Mutating a minibinder against endoribonuclease YbeY

The target is endoribonuclease YbeY from Actinomycetota.

Target sequence: MAKSNNTLNVVFVDEQKEPSTELTVRNEEIVGLATAVLDEEGLSDRLIEVNIYFVDEESIANLNAQHMDQIGPTDVLAFPLDDPKKSDNHDEFLLLGDVVICPKVADRQATNHSYEAEISLLLIHGILHLLGYDHAKEDERLIMEKRQQDILQEYGLDKK

Starting binder sequence: MSREERELLRFLLEKVKDTELIEVLRKFDQPNAKEIIRILREFKREYKSSGSVEEKLRYIEELPENKREAIFEIIRALRRSR

Backbone model:
Amino acid sequence: MAKSNNTLNVVFVDEQKEPSTELTVRNEEIVGLATAVLDEEGLSDRLIEVNIYFVDEESIANLNAQHMDQIGPTDVLAFPLDDPKKSDNHDEFLLLGDVVICPKVADRQATNHSYEAEISLLLIHGILHLLGYDHAKEDERLIMEKRQQDILQEYGLDKK
Amino acid sequence: MSREERELLRFLLEKVKDTELIEVLRKFDQPNAKEIIRILREFKREYKSSGSVEEKLRYIEELPENKREAIFEIIRALRRSR
């Protein structure tokens, strides 16, 4: 299959040593959801790479300590790099950044909805953070939460 | 490509995760750091695909000299930190 060099490139890599056979999400589902988020944000025609990783608790705890100065594992980390709003050259390659998810933490936190819904929430949250949404500001938090809910509903990943 | 350089690429492929390359941005004040991370990650992905090892090594060998030098310095630094 020929690969387009002028399109959004979503990369998903599972770096877990012992991925659960019961807690699986297909590559296509991760890539499709990330692409949908970026398309809704108007970025589907940009030369952008975004990287999505599943990692073990130890790995995400190490990243959290090294890069966020925080202790312990967490469910998701986002590492923003290039800002598409600050580039007016659409031929320029942009590395949007990384979203790093720990599925084991996500599974523990999925008390009110499915594991798949939790992974989807974390992915949407991570990508919106890469795009500059700051959930510490109330108006941006509300926009972010609404977009998360709209996308989950579209993909049939409602809370229940 | 020297014997050391081949050993460094093997270390990268076998011992370094893509997420561990994020530290390059914090430890190296290089104008090309983002491009170098992309190259290393692409090399790791292409290595897992079908194709000859020589073809995959040529991807690194054909880079401009300044990028080759920066890549191997980064891999050496990653090895030292482990």

All structures and binding effects described here are computed predictions, not experimental measurements.

Step 1. How does the starting binder, the first incumbent, respond to K17H in a loop and D18Q in helix 2?

Prediction: Predicted affinity is lower. Q18 removes a negative charge near target E15, but H17 loses lysine's hydrogen bond to target S59, and binder T19 and R41 lose some packing. These losses may outweigh the eased repulsion.

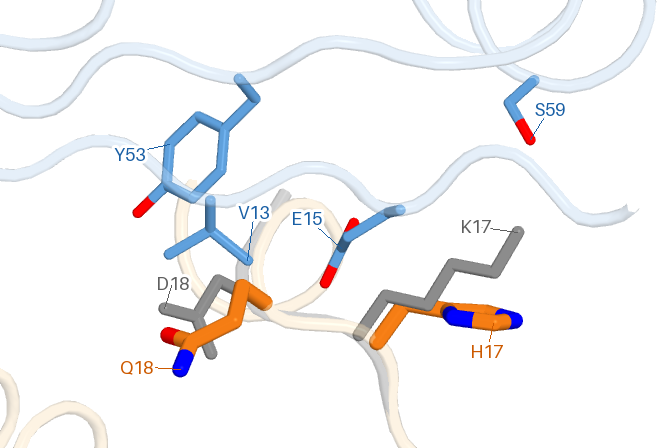
K17H and D18Q near target E15, Y53 and S59, with old side chains gray, new ones orange and target residues blue. Dashes in these pictures mark polar contacts in a single prediction; the text goes by what most predictions agree on, which may be fewer bonds.

Step 2. What follows from K17P together with R45M in helix 3?

Prediction: The variant underperforms in silico. P17 only grazes target E15 and gives up the bond to target S59. Neutral M45 still rests against target V11 but cannot keep arginine's salt bridge to target E49.

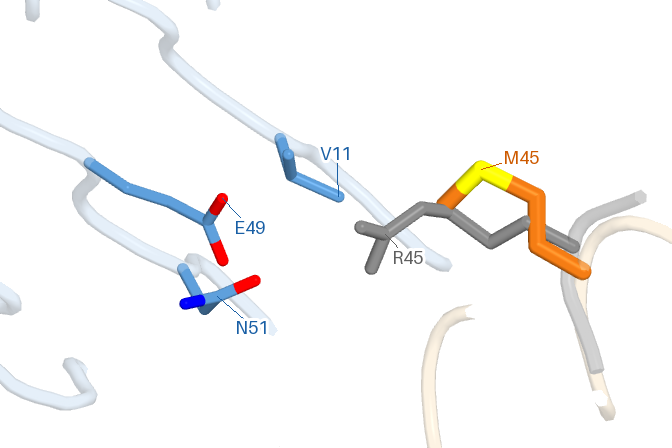
R45M beside target V11, E49 and N51.

Step 3. How does L25T in helix 2 fare with R45W?

Prediction: This pair lowers predicted affinity. The smaller, polar T25 loses leucine's hydrophobic contact with target L81, while W45, for all its bulk, holds neither target V11 nor target E49.

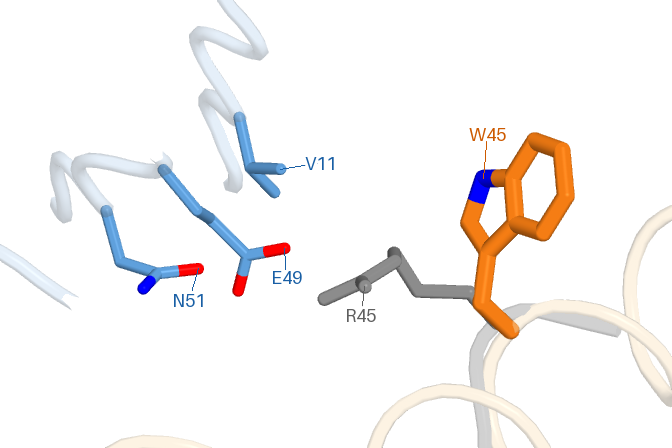
R45W with target V11, E49 and N51.

Step 4. What do I22H in helix 2 and R45I do?

Prediction: Predicted affinity is far lower. The variant cannot be placed reliably, so its contacts are unknown. Polar histidine may suit target F79 less well than isoleucine does, and I45 has no charge to offer target E49.

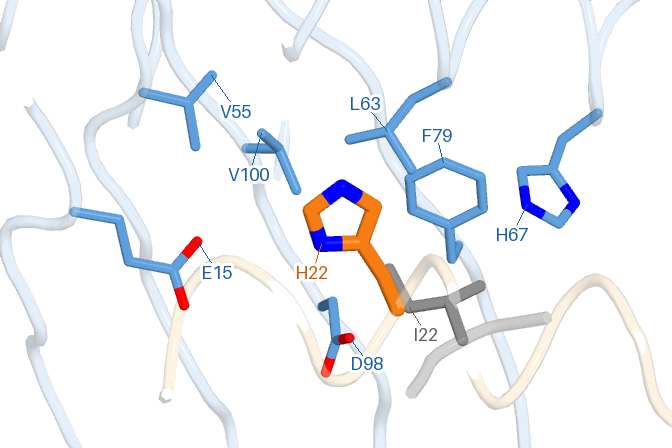
I22H overlaid on the incumbent's pose, near target F79 and D98.

Step 5. What happens when K17S joins R38W and R41K in helix 3?

Prediction: The combination underperforms in silico. W38 keeps contact with target F93, adds target L95 and hydrogen-bonds to target E49. S17, however, lacks the bond to target S59. K41 retains arginine's polar links to target Y53 and D98 but stops packing against the tyrosine. The losses may dominate, though none is isolated.

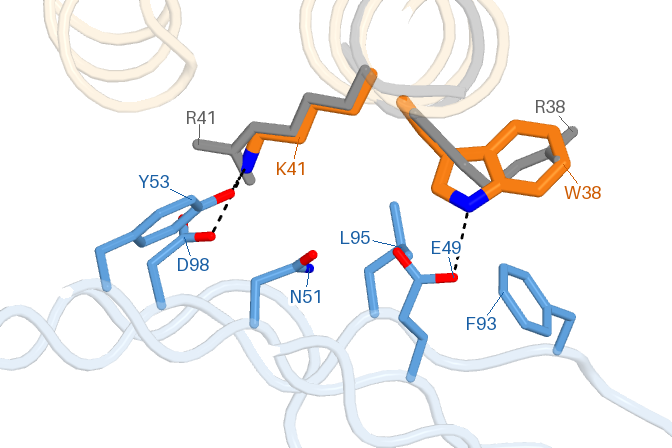
R38W and R41K among target E49, Y53, F93, L95 and D98.

Step 6. What is the effect of L25R with K34S and R41A in helix 3?

Prediction: It underperforms heavily in silico, with no dependable binding geometry. The mutations remove the side chains that form salt bridges to target D82 and D98 and put a charge where leucine meets target L81. Any of these could contribute.

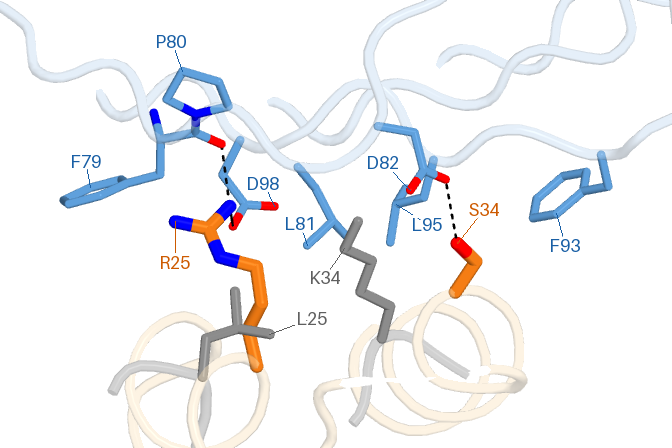
L25R and K34S near target L81 and D82.

Step 7. How do E23D in helix 2 and L40M in helix 3 compare with the incumbent?

Prediction: The variant outperforms it in silico, and both mutations carry forward. Whereas E23 only brushes target H67, the shorter D23 hydrogen-bonds to it. Binder D18 also gains a hydrogen bond to target Y53, and binder I22 reaches target L63. Neither residue at position 40 makes lasting target contact, so a better-placed carboxylate at 23 is the likelier explanation.

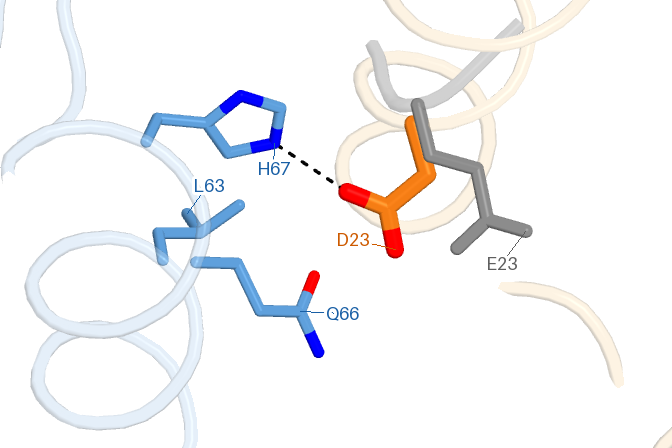
E23D beside target L63, Q66 and H67.

Step 8. What do K17D and D18E do to this new incumbent?

Prediction: Predicted affinity is lower. D17 nearly loses touch with target E15, while E18 keeps a like charge beside it and loses the backbone hydrogen bond. Binder T19 also loses a hydrogen bond and packing there. Gathering acids around this glutamate is plausibly unfavorable.

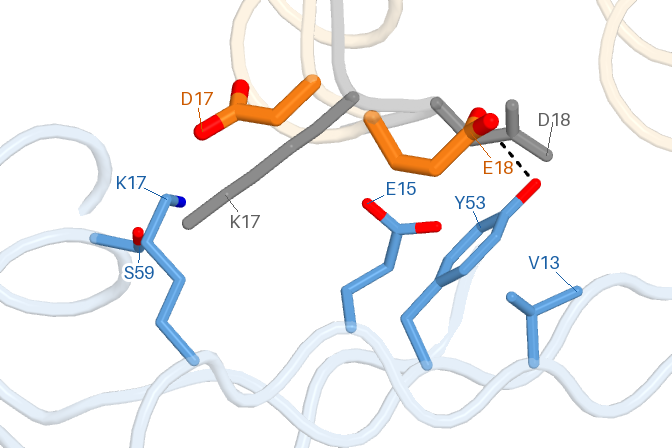
K17D and D18E near target E15 and Y53.

Step 9. How does K17L fare alongside I22V and R26V in helix 2?

Prediction: The result is much lower predicted affinity and an uncertain placement. In the incumbent, I22 lies against target L63, F79 and D98, and R26 against target H67 and F79. Valines may be too short to cover this surface.

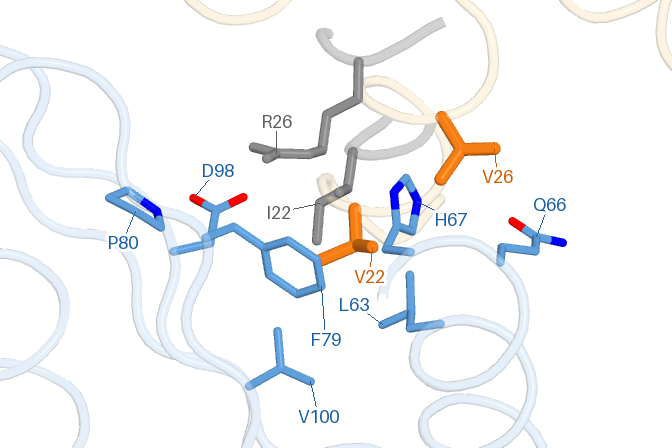
I22V and R26V overlaid on the incumbent's pose, near target L63, H67 and F79.

Step 10. What comes of pairing K17S with R38F?

Prediction: Predicted affinity is higher, making this the incumbent. S17 adds a hydrogen bond to target E15, which lysine merely rests against. F38 gives up a salt bridge to target E49 but keeps touching target E49 and F93 and adds target L95. An aromatic ring seems to suit this largely hydrophobic patch, though either mutation could drive the gain.

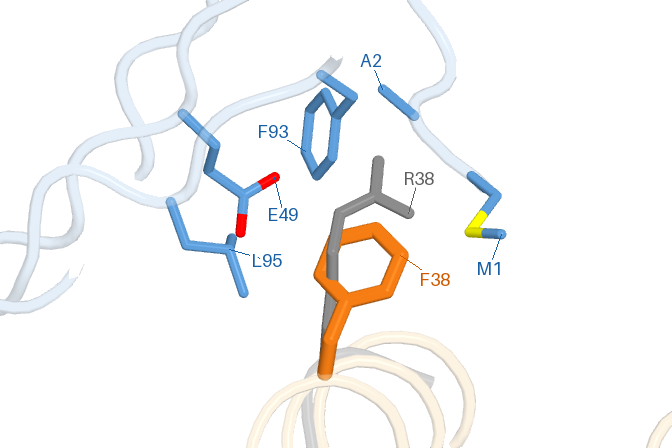
R38F beside target E49, F93 and L95.

Step 11. What happens with D23N plus E35F and R45W in helix 3?

Prediction: The design underperforms by a wide margin in silico. N23 preserves the hydrogen bond to target H67, and position 35 has no stable target contact before or after. W45 again loses target V11 and E49, making it the main suspect. Binder D18 also loses its bond to target Y53, and binder F38 its contact with target E49.

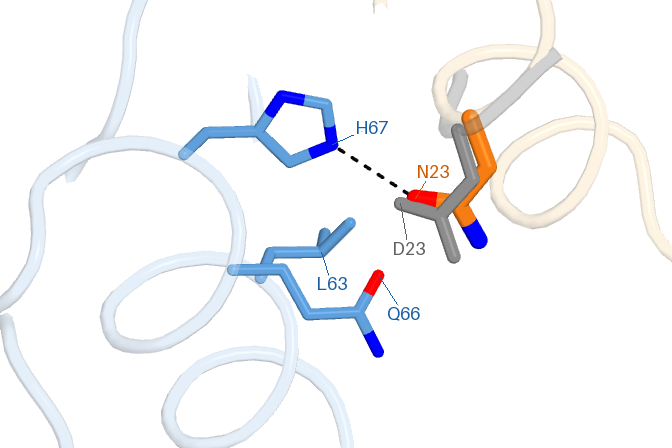
D23N with target L63, Q66 and H67.

Step 12. How does the incumbent respond to R26I, E35G and R41T?

Prediction: Predicted affinity is far lower, and no trustworthy complex emerges. Threonine lacks the charge and reach with which binder R41 engages target D98 and Y53. Glycine may also loosen helix 3, and I26 may fit target H67 poorly.

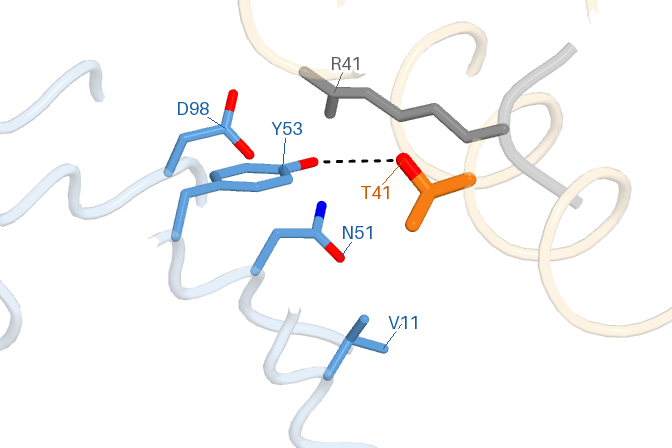
R41T near target Y53 and D98.

Step 13. What about R41M with R45F?

Prediction: This pair strongly underperforms in silico. Its contacts cannot be assigned with confidence, but neither hydrophobic side chain can reproduce the arginines' salt bridges to target D98 and E49, suggesting that bulk is no substitute for charge here.

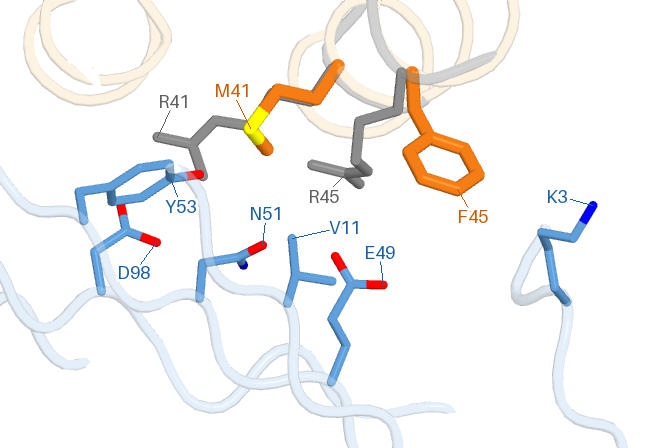
R41M and R45F overlaid on the incumbent's pose, near target V11, E49, Y53 and D98.

Step 14. What results from D18K with E42D in helix 3?

Prediction: Predicted affinity is much lower, with the binding arrangement unresolved. Binder D18 and E42 sit near like charges, target E15 and E49 respectively, so lysine at 18 might seem helpful. Disturbing aspartate's hydrogen bond to target Y53 may cost more, but no contacts are available to confirm this.

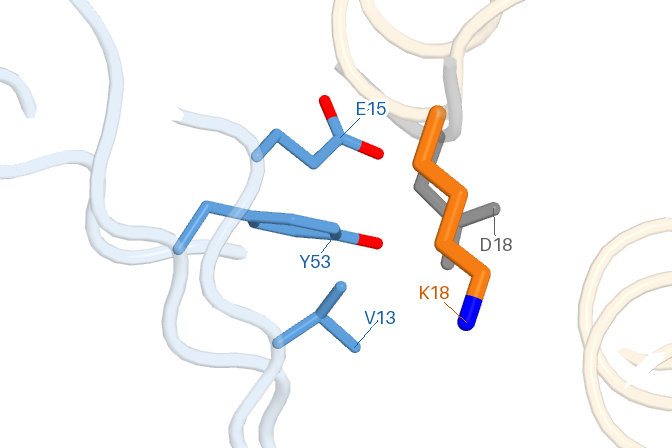
D18K beside target V13, E15 and Y53.

Step 15. How do R26M, the loop mutation F28S and F38W fare together?

Prediction: They outperform the incumbent in silico, and all are kept. Flexible M26 lies against target H67 and F79, where arginine meets only the histidine. W38 retains target F93 and L95 and hydrogen-bonds to target E49, using a ring NH that phenylalanine lacks. Binder D23 gains packing with target H67, while position 28 still has no consistent target partner. No mutation earns sole credit, but with S17 and W38 now both accepted, R41K looks the likelier liability in step 5.

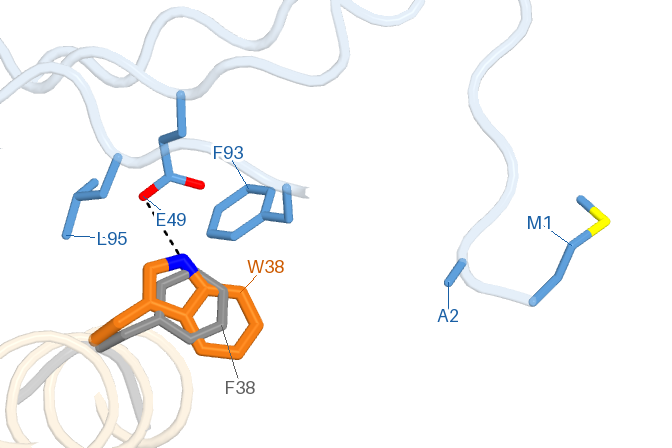
F38W among target E49, F93 and L95.

Step 16. What is the effect of D18E, K34N and R41Y?

Prediction: Predicted affinity is far lower, and the binder's position is unclear. Incumbent K34 lies along target L81 and L95 and pairs with target D82, while R41 pairs with target D98. Neutral replacements cannot form either salt bridge, a plausible cause, although the longer E18 may contribute.

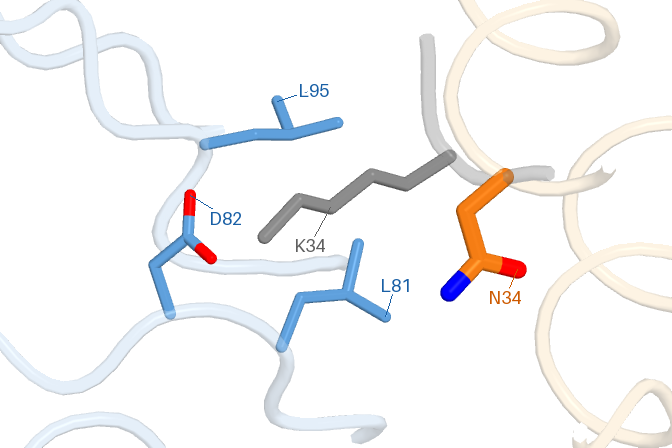
K34N overlaid on the incumbent's pose, near target L81, D82 and L95.

Step 17. What do D18R, D23E and R45E produce?

Prediction: The variant underperforms markedly in silico. R18 gains a salt bridge to target E15 but loses the hydrogen bond to target Y53, and binder S17 and T19 lose hydrogen bonds to that glutamate. E23 lets go of target H67, and E45 forfeits the salt bridge to target E49. The new charge pair apparently cannot repay these losses.

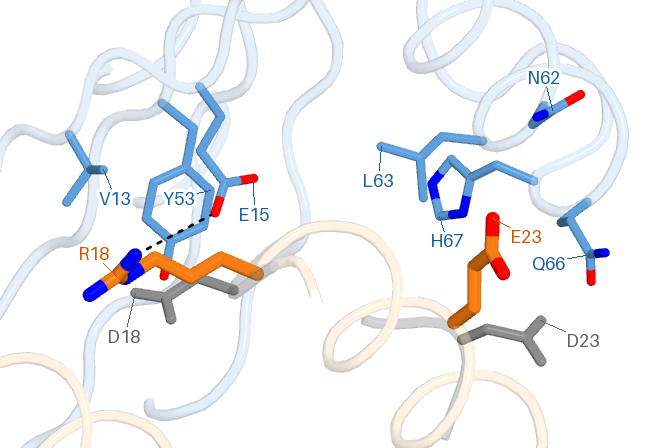
D18R and D23E near target E15, Y53, L63 and H67.

The best design overall comes from step 15. It carries K17S, E23D, R26M, F28S, R38W and L40M, and its predicted affinity is far higher than that of the starting binder, with a confidently modelled interface.

Final binder sequence: MSREERELLRFLLEKVSDTELIDVLMKSDQPNAKEIIWIMREFKREYKSSGSVEEKLRYIEELPENKREAIFEIIRALRRSR

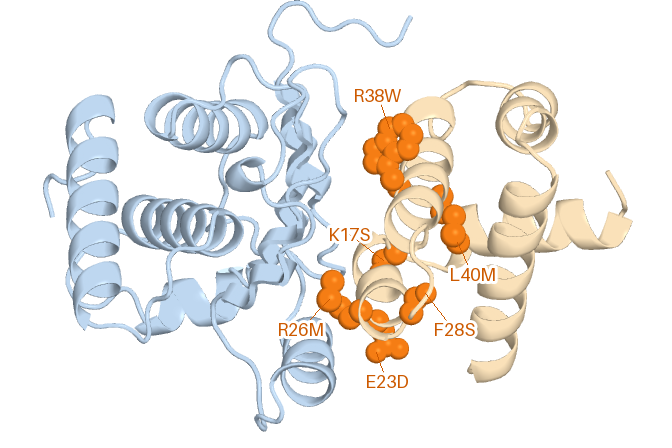
The final complex, with the target pale blue, the binder pale orange and side chains that differ from the start as orange spheres.

Against this target, the predictions favor positive side chains along binder helix 3: K34 for target D82, R41 for target D98 and Y53, and R45 for target E49. Among them, position 38 suits an aromatic ring against target F93 and L95. In helix 2, they favor hydrophobic I22, L25 and M26 over target L63, F79 and L81, with the short D23 bonding to target H67. Small polar S17, D18 and T19 supply hydrogen bonds around target E15 and Y53.

Because the mutations come in groups, these individual preferences remain inferences. Still, the predictions argue against removing the salt bridges of binder positions 34, 41 and 45, putting smaller or polar residues at 22 and 25, or lengthening D18, even to relieve its apparent charge clash.